Mutating an antibody against a glutathione S-transferase family protein

The target was a glutathione S-transferase family protein from Alphaproteobacteria.

Target sequence: MAADIRLIAVPTSPFAARVKIQAYEKGLDLEITDPPGGFGSEQLYALNPFGKIPILMIGDQALVESSAIQEYLEDIHPTPSLRGRDALETARIRAFIRAVDLYLFPLLFTLRGMGASADASARAAVIKDLKQVVARLAELCGDKGYVCGEQLSLADCALAPAYFYTKLFLTAQGAQNPFADHKVFCDWWEKAGGEKSVMRGFDELREAVARKA

Starting antibody Fv, numbered sequentially along each chain: VH: DVQLQESGPSLVKPSQTLSLTCSVTGDSIYIFFWSWIRKFPGNRLEYMGFVFTDGYTEYNPSLKSRISITRDTSKNQYYLDLNSVTTEDTATYYCANFMLVYWGQGTLVTVSA VL: DIVLTQSPATLSVTPGNSVSLSCRASQSTKVVIHWYQQKSHESPRLLIKYNDLLQSGIPSRFSGSGSGTDFTLSINSVETEDFGMYFCQQKDMDSATFGGGTKLEIK

Folding the sequences together gives this model.
Amino acid sequence: MAADIRLIAVPTSPFAARVKIQAYEKGLDLEITDPPGGFGSEQLYALNPFGKIPILMIGDQALVESSAIQEYLEDIHPTPSLRGRDALETARIRAFIRAVDLYLFPLLFTLRGMGASADASARAAVIKDLKQVVARLAELCGDKGYVCGEQLSLADCALAPAYFYTKLFLTAQGAQNPFADHKVFCDWWEKAGGEKSVMRGFDELREAVARKA
Amino acid sequence: DVQLQESGPSLVKPSQTLSLTCSVTGDSIYIFFWSWIRKFPGNRLEYMGFVFTDGYTEYNPSLKSRISITRDTSKNQYYLDLNSVTTEDTATYYCANFMLVYWGQGTLVTVSA
Amino acid sequence: DIVLTQSPATLSVTPGNSVSLSCRASQSTKVVIHWYQQKSHESPRLLIKYNDLLQSGIPSRFSGSGSGTDFTLSINSVETEDFGMYFCQQKDMDSATFGGGTKLEIK
Repeated sequence: MAADIRLIAVPTSPFAARVKIQAYEKGLDLEITDPPGGFGSEQLYALNPFGKIPILMIGDQALVESSAIQEYLEDIHPTPSLRGRDALETARIRAFIRAVDLYLFPLLFTLRGMGASADASARAAVIKDLKQVVARLAELCGDKGYVCGEQLSLADCALAPAYFYTKLFLTAQGAQNPFADHKVFCDWWEKAGGEKSVMRGFDELREAVARKA
Repeated sequence: DVQLQESGPSLVKPSQTLSLTCSVTGDSIYIFFWSWIRKFPGNRLEYMGFVFTDGYTEYNPSLKSRISITRDTSKNQYYLDLNSVTTEDTATYYCANFMLVYWGQGTLVTVSA
Repeated sequence: DIVLTQSPATLSVTPGNSVSLSCRASQSTKVVIHWYQQKSHESPRLLIKYNDLLQSGIPSRFSGSGSGTDFTLSINSVETEDFGMYFCQQKDMDSATFGGGTKLEIK
């Protein structure tokens, strides 16, 4: 089964990381390969017209978008399920993932791209907006140590790499981890963040950032 | 291949600062997380802390008033300073990468008058 | 802080027999166990990550199991090269702690 599919990704990708954590929870040995031709290449655009990773290869067929990849993996490897107990809980899992991707990651990418030459006032404004987004995400997060319900879900897979990069980028600027200001995320860190699949995802991201391949 | 080698004094007097160096060779450009671990007489291991590529550190809370882990990337060297040592700090000191896969050979430091 | 208690402190075994080494955590949250072997005059060697993930190059007679507060390293059919110290370790992004160790020795 795992030999028939592979993930095109780089080790530092937060969107690949959410797929990897899902795979670890399911006990899947997901083969990972580099983007063919590198970023911006004709080979990569032939697989994804937006030139983005991750891409799940199913034989010769390419599936794009990390959330779609995750849903496909839930369909073909349903146990253990990382969906909700019913349709509404599953919808809330998906809504949380959308909120992370629409509101948090753009700020993280902006902050990463600013570099040392950026105006300190502009950087502070991005950090302020990022802290506000984290506060809004806290309103969506459950209080049982998981984003939704009482067990690991696709929402936790999405939060983990976002949590990692938020903490990394803000502490590098001398700011505190904004997730630590919210009880639901402190509880999340202690429970979902302590799941072996999530901890492995954290460790691999940390190693990847340190290696800078 | 990554190789780590600890160096420094084998004898330190109480109340002084224990200072050790970890020298890294091989594929050092790919590994910037370095940890210090020590092994006491009686075989107990204690994780001391690490330094990250940007100078960020995390220390064992029991040591954080006395410990400093720093780096010099131009020399591929990482440093441990442990202040105000006592005979209780007698141990074999190891440097290792963050994931604790690559370890140095260890250096015994004895704290005695 | 998380405390890891390993038992027994010393385990005597005849080569060919199987053994189980215990690691118990003081709490069930934020506990994922890695296992190390340390032979005399050698650096520690990683055997198992994340409770049960056998590392490359480690013989298949080693296995890890457990969750919550109770974790086990099993060695099926102990060989003479397996004698030495065994440590469990808990590690998260910010901290790490080791258990007290189990000495595996020839009976």

All structures and effects on binding described here came from computer prediction, and none was measured.

When heavy-chain Phe52Val, Gly55Val, Tyr56Glu and Phe98Tyr were introduced into the starting antibody, predicted binding improved. Phe98, in CDR-H3, had rested against target Arg206. Tyrosine kept that contact and added a hydroxyl, and it now touched and hydrogen-bonded to target Asp203. Neighboring heavy-chain Met99 also reached target Glu207. In CDR-H2, Val52 gave up the contact of Phe52 with target Leu168, while positions 55 and 56 had no steady partner before or after. The new hydrogen bond was a plausible source of the gain, though no mutation was tested alone. This variant became the current lead.

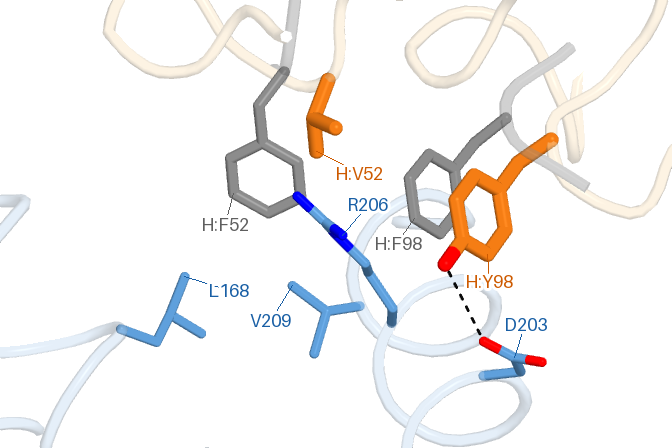
Heavy-chain Phe98Tyr and Phe52Val near target Leu168, Asp203, Arg206 and Val209, with old side chains in gray, new ones in orange and target residues in blue. The close-ups each come from a single predicted structure, whose polar contacts are dashed; a bond that most other predictions lack is treated as absent in the text.

The consequence of heavy-chain Tyr30Leu, Phe32Leu and Phe50Thr with light-chain Tyr50Arg was much weaker predicted binding. The variant could not be placed reliably on the target, so its contacts were unknown. In the lead, light-chain Tyr50 of CDR-L2 lay against target Arg200 and Asp203 and hydrogen-bonded to the latter. Arginine might have paired with the aspartate, but it also risked repulsion from Arg200. The heavy-chain mutations removed aromatic rings that touched target Ala210 or grazed Arg206, Glu207 and Arg211. The lead was kept.

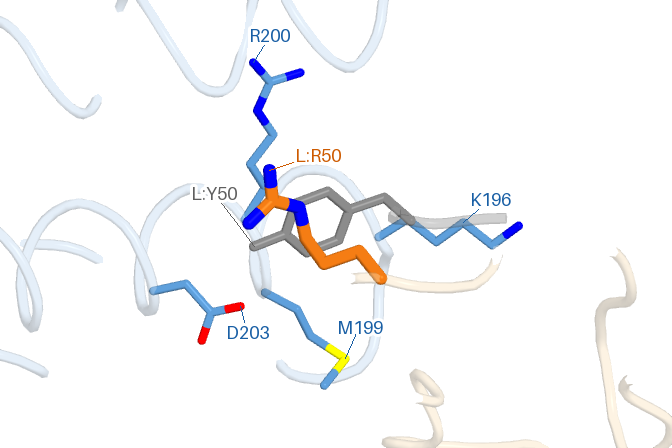
Light-chain Tyr50Arg beside target Lys196, Met199, Arg200 and Asp203.

With heavy-chain Tyr30Arg and light-chain Val32Asn, Tyr50Arg and Asp52Thr, the antibody was predicted to grip the target far worse. Again no dependable binding position emerged. Light-chain Val32 had nestled against target Lys196 and Met199, and light-chain Asp52 had formed a salt bridge with Lys196. The variant put a polar amide at a largely hydrophobic contact, removed the acid and added positive charge, probably a poor match for this basic patch. The lead stayed unchanged.

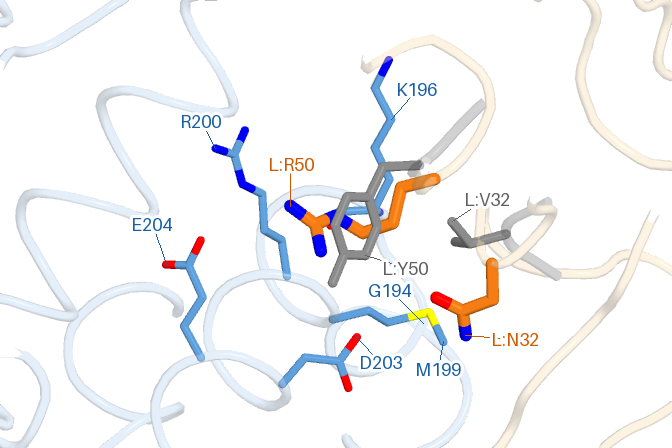
Light-chain Tyr50Arg and Val32Asn, with the variant laid onto the lead's pose, near target Gly194, Lys196, Met199, Arg200, Asp203 and Glu204.

Against the current lead, the heavy-chain Phe33Trp and Met99His variant was predicted to bind far more weakly. Phe33, in CDR-H1, had touched target Arg206 and Ala210, but the larger tryptophan kept only Arg206. His99 held target Asp203 and lost Glu207. Farther away, light-chain Met93 lost its side-chain contact with Arg206, and light-chain Lys30 left target Trp189 and Glu190 for a salt bridge with Glu195. The bulkier, stiffer side chains may have shifted the whole antibody. Neither was retained.

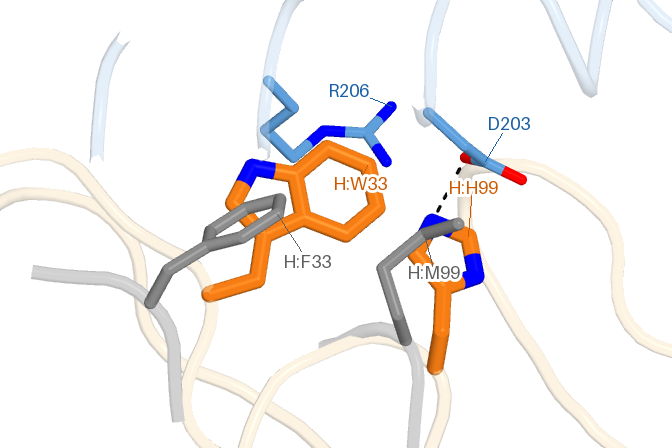
Heavy-chain Phe33Trp and Met99His, with the lead laid onto the new pose, near target Asp203 and Arg206.

When heavy-chain Tyr30Phe and light-chain Lys30Asn were introduced, predicted binding weakened. Lys30, in CDR-L1, had hydrogen-bonded to the backbone of target Trp189 and leaned on Glu190. The shorter, neutral asparagine only brushed target Tyr146, Lys191, Gly194 and Glu195. Heavy-chain position 30 was marginal with either ring, so the loss of the lysine's reach and charge was the likelier cause. The lead remained in place.

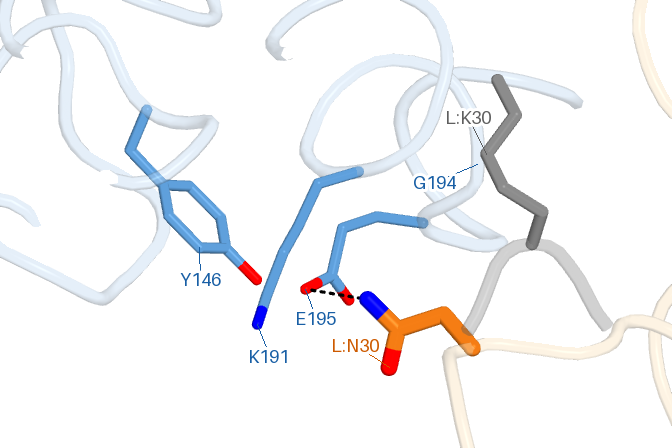
Light-chain Lys30Asn, with the lead laid onto the new pose, near target Tyr146, Lys191, Gly194 and Glu195.

Combining heavy-chain Ile29Leu and Tyr98Lys with light-chain Leu53Phe and Asp94Gln greatly weakened predicted binding. The modelled complex was too uncertain to interpret. Lys98 removed the ring that had spanned target Asp203 and Arg206 and brought a positive charge toward that arginine. Asp94, in CDR-L3, had hydrogen-bonded to target Trp189, while Ile29 had touched target Arg211 and Leu53 had skimmed Arg200. Their separate effects could not be told apart, and the variant was dropped.

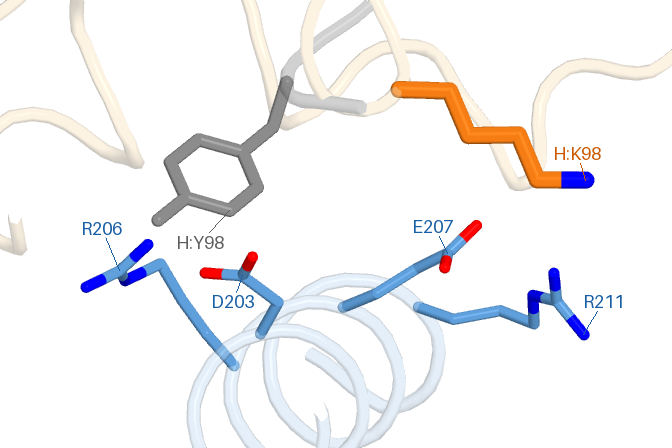
Heavy-chain Tyr98Lys beside target Asp203, Arg206, Glu207 and Arg211.

With heavy-chain Tyr30Asp and Met99Lys and light-chain Val32Ala and Tyr50Phe, the predicted grip was far worse. No convincing arrangement on the target was found. Phe50 kept the ring but lacked the hydroxyl to hydrogen-bond with target Asp203, and Ala32 offered less surface to target Lys196 and Met199. Lys99 might have seemed suited to target Asp203 and Glu207, but any benefit from its charge did not rescue the combination. The lead was unchanged.

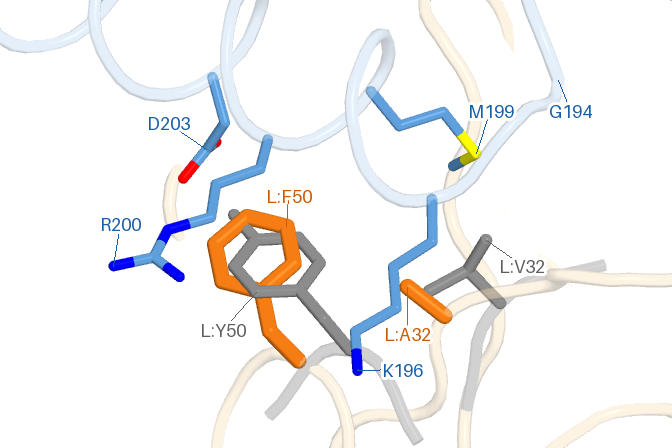
Light-chain Tyr50Phe and Val32Ala near target Gly194, Lys196, Met199, Arg200 and Asp203.

Against the current lead, the light-chain Met93Leu and Ser95His variant was predicted to bind more tightly. Met93, in CDR-L3, had lain against target Trp189, Phe202 and Arg206. Leucine kept the aromatic partners and the backbone hydrogen bond to Arg206, and traded side-chain contact with that arginine for target Gly193 and Met199. Its branched shape probably fitted this hydrophobic patch better. Position 95 had no steady contact with either residue, although an indirect contribution remained possible. Light-chain Lys30 switched from target Trp189 and Glu190 to a salt bridge with Glu195, and light-chain Tyr50 gained contact with target Lys196. Both mutations were carried into the new lead.

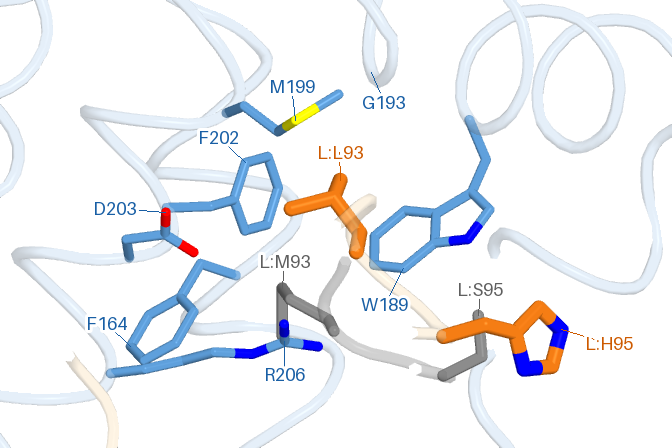
Light-chain Met93Leu and Ser95His with target Phe164, Trp189, Gly193, Met199, Phe202, Asp203 and Arg206.

When heavy-chain Phe33Ala was introduced, predicted binding improved. The phenylalanine had pressed on target Ala210, which alanine only grazed, and heavy-chain Tyr30 lost contact with target Arg211. These losses did not explain the gain. The ring may have crowded the interface, which would also fit the poor result for the variant containing Trp33. This variant became the current lead.

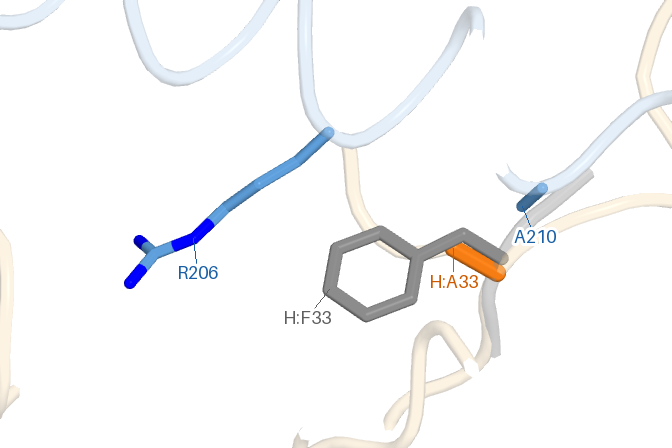
Heavy-chain Phe33Ala beside target Arg206 and Ala210.

The consequence of light-chain Val32Pro and Tyr50Leu was a large drop in predicted binding. The antibody's placement became unreliable. Tyr50 had by now covered target Lys196, Met199 and Arg200 while hydrogen-bonding to Asp203, and leucine offered neither a flat ring nor a hydroxyl. Proline, lacking a backbone NH, may also have distorted CDR-L1 where Val32 met the same lysine and methionine. The lead was kept.

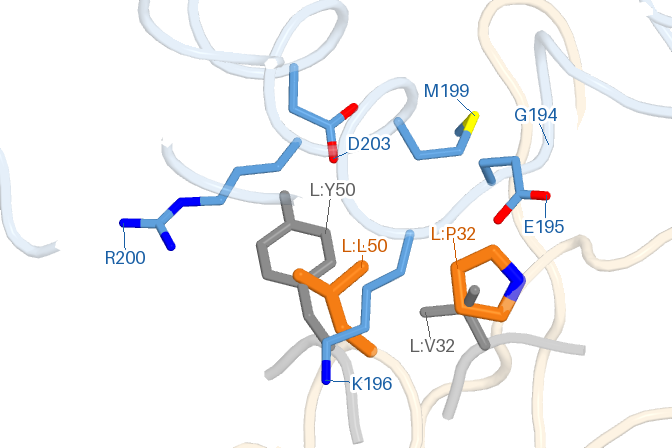
Light-chain Tyr50Leu and Val32Pro near target Gly194, Glu195, Lys196, Met199, Arg200 and Asp203.

With light-chain Val32Phe, the antibody was predicted to grip the target far worse. The ring kept valine's contacts with target Lys196 and Met199 and added Glu195. Hydrogen bonds also appeared from heavy-chain Asn97 to target Glu207 and from light-chain Tyr50 to target Lys196, the latter involving backbone. However, light-chain Lys30 lost its salt bridge with Glu195, and light-chain Leu93 came away from target Gly193 and Met199. The larger side chain apparently gained contacts by displacing more useful ones. Valine was retained.

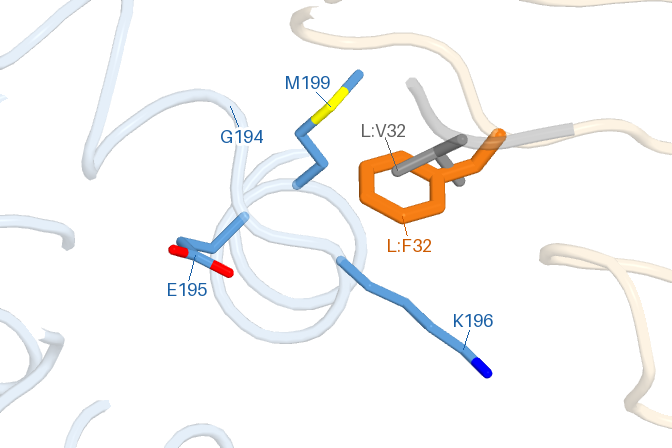
Light-chain Val32Phe beside target Gly194, Glu195, Lys196 and Met199.

Against the current lead, the heavy-chain Asn97Ile variant was predicted to bind far more weakly. Asn97, in CDR-H3, had only brushed target Glu207, and isoleucine made no steady contact. The larger change was next door, where Tyr98 lost its hydrogen bonds to target Asp203 and Arg206 and no longer rested on Asp203. The small, polar asparagine probably helped shape the loop that positioned the tyrosine. It stayed in the lead.

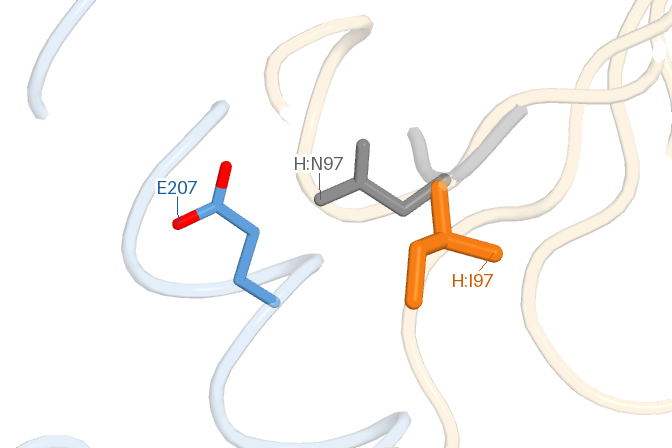
Heavy-chain Asn97Ile near target Glu207.

When heavy-chain Tyr30Asp, Phe32Ala, Glu58Asn and Met99Tyr were introduced, predicted binding weakened greatly. Tyr99 kept methionine's contacts with target Asp203 and Glu207 and added hydrogen bonds to the backbone of Asp203 and Glu204. But Ala32 only skimmed target Glu207, Ala210 and Arg211, which Phe32 had covered. Asp30 gained only glancing contacts, and Asn58 lost a faint one with target Lys167. Heavy-chain Tyr98 also lost its hydrogen bond to target Arg206, and light-chain Lys30 its salt bridge with target Glu195. The losses seemed to outweigh the new bonds, and the lead stood.

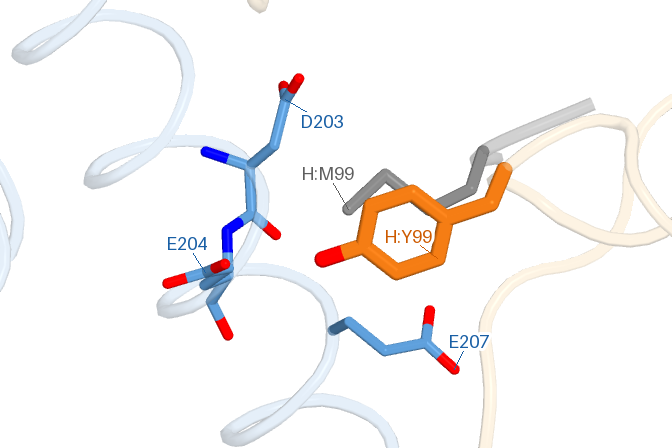
Heavy-chain Met99Tyr beside target Asp203, Glu204 and Glu207.

Combining heavy-chain Phe50Val and Tyr98Glu with light-chain Tyr50Asp and Asp92Asn left predicted binding much weaker. No trustworthy pose was obtained. Both tyrosines had hydrogen-bonded to target Asp203, and their acidic replacements would probably have repelled it, despite the arginines nearby. Val50 also removed a ring that lay against target Arg206, while Asp92 had only grazed target Met199. This variant was set aside.

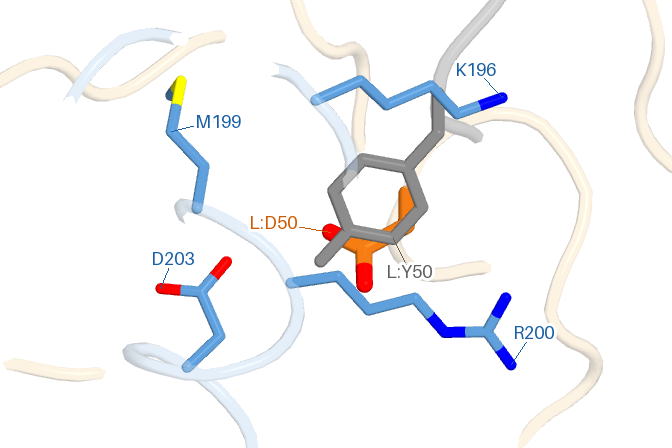
Light-chain Tyr50Asp beside target Lys196, Met199, Arg200 and Asp203.

The best design overall was the lead obtained with heavy-chain Phe33Ala. It also carried heavy-chain Phe52Val, Gly55Val, Tyr56Glu and Phe98Tyr and light-chain Met93Leu and Ser95His. It was predicted to bind far better than the starting antibody, with a confidently modelled interface.

Final sequences: VH: DVQLQESGPSLVKPSQTLSLTCSVTGDSIYIFAWSWIRKFPGNRLEYMGFVVTDVETEYNPSLKSRISITRDTSKNQYYLDLNSVTTEDTATYYCANYMLVYWGQGTLVTVSA VL: DIVLTQSPATLSVTPGNSVSLSCRASQSTKVVIHWYQQKSHESPRLLIKYNDLLQSGIPSRFSGSGSGTDFTLSINSVETEDFGMYFCQQKDLDHATFGGGTKLEIK

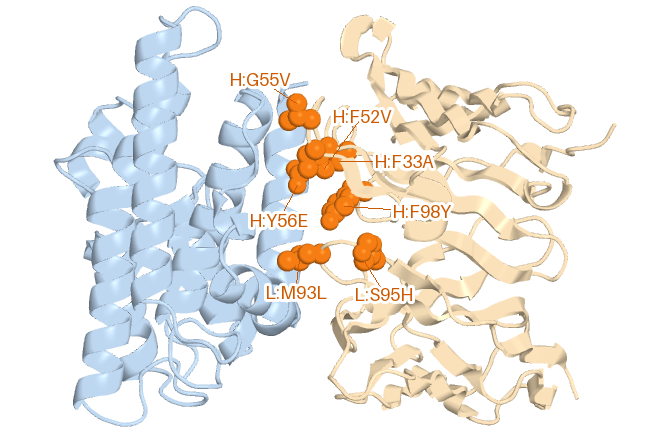
The whole final complex, with the target in pale blue, the antibody in pale orange and the side chains that differ from the start as orange spheres.

The predictions favored an interface centered on target Asp203 and Arg206. Heavy-chain Tyr98 hydrogen-bonded to both, while light-chain Tyr50 and Lys91 gave Asp203 a further hydrogen bond and a salt bridge. Every variant that replaced either tyrosine lost its reliable pose, although each carried other mutations too. In the final model, Arg206 was also met by heavy-chain Phe50 and Val52 and by a salt bridge from Glu56.

Around this center, the predictions favored well-sized hydrophobic side chains: light-chain Leu93 against target Trp189, Met199 and Phe202, light-chain Val32 against target Lys196 and Met199, heavy-chain Met99 against target Asp203 and Glu207, and heavy-chain Phe32 over target Glu207, Ala210 and Arg211. Complementary charges completed the edge, with light-chain Lys30 facing target Glu195 and light-chain Asp52 facing target Lys196.

The predictions argued against extra bulk at light-chain position 32, a large ring at heavy-chain position 33, and isoleucine in place of heavy-chain Asn97. They favored keeping the central tyrosines and Leu93 well seated over adding contacts that disturbed them.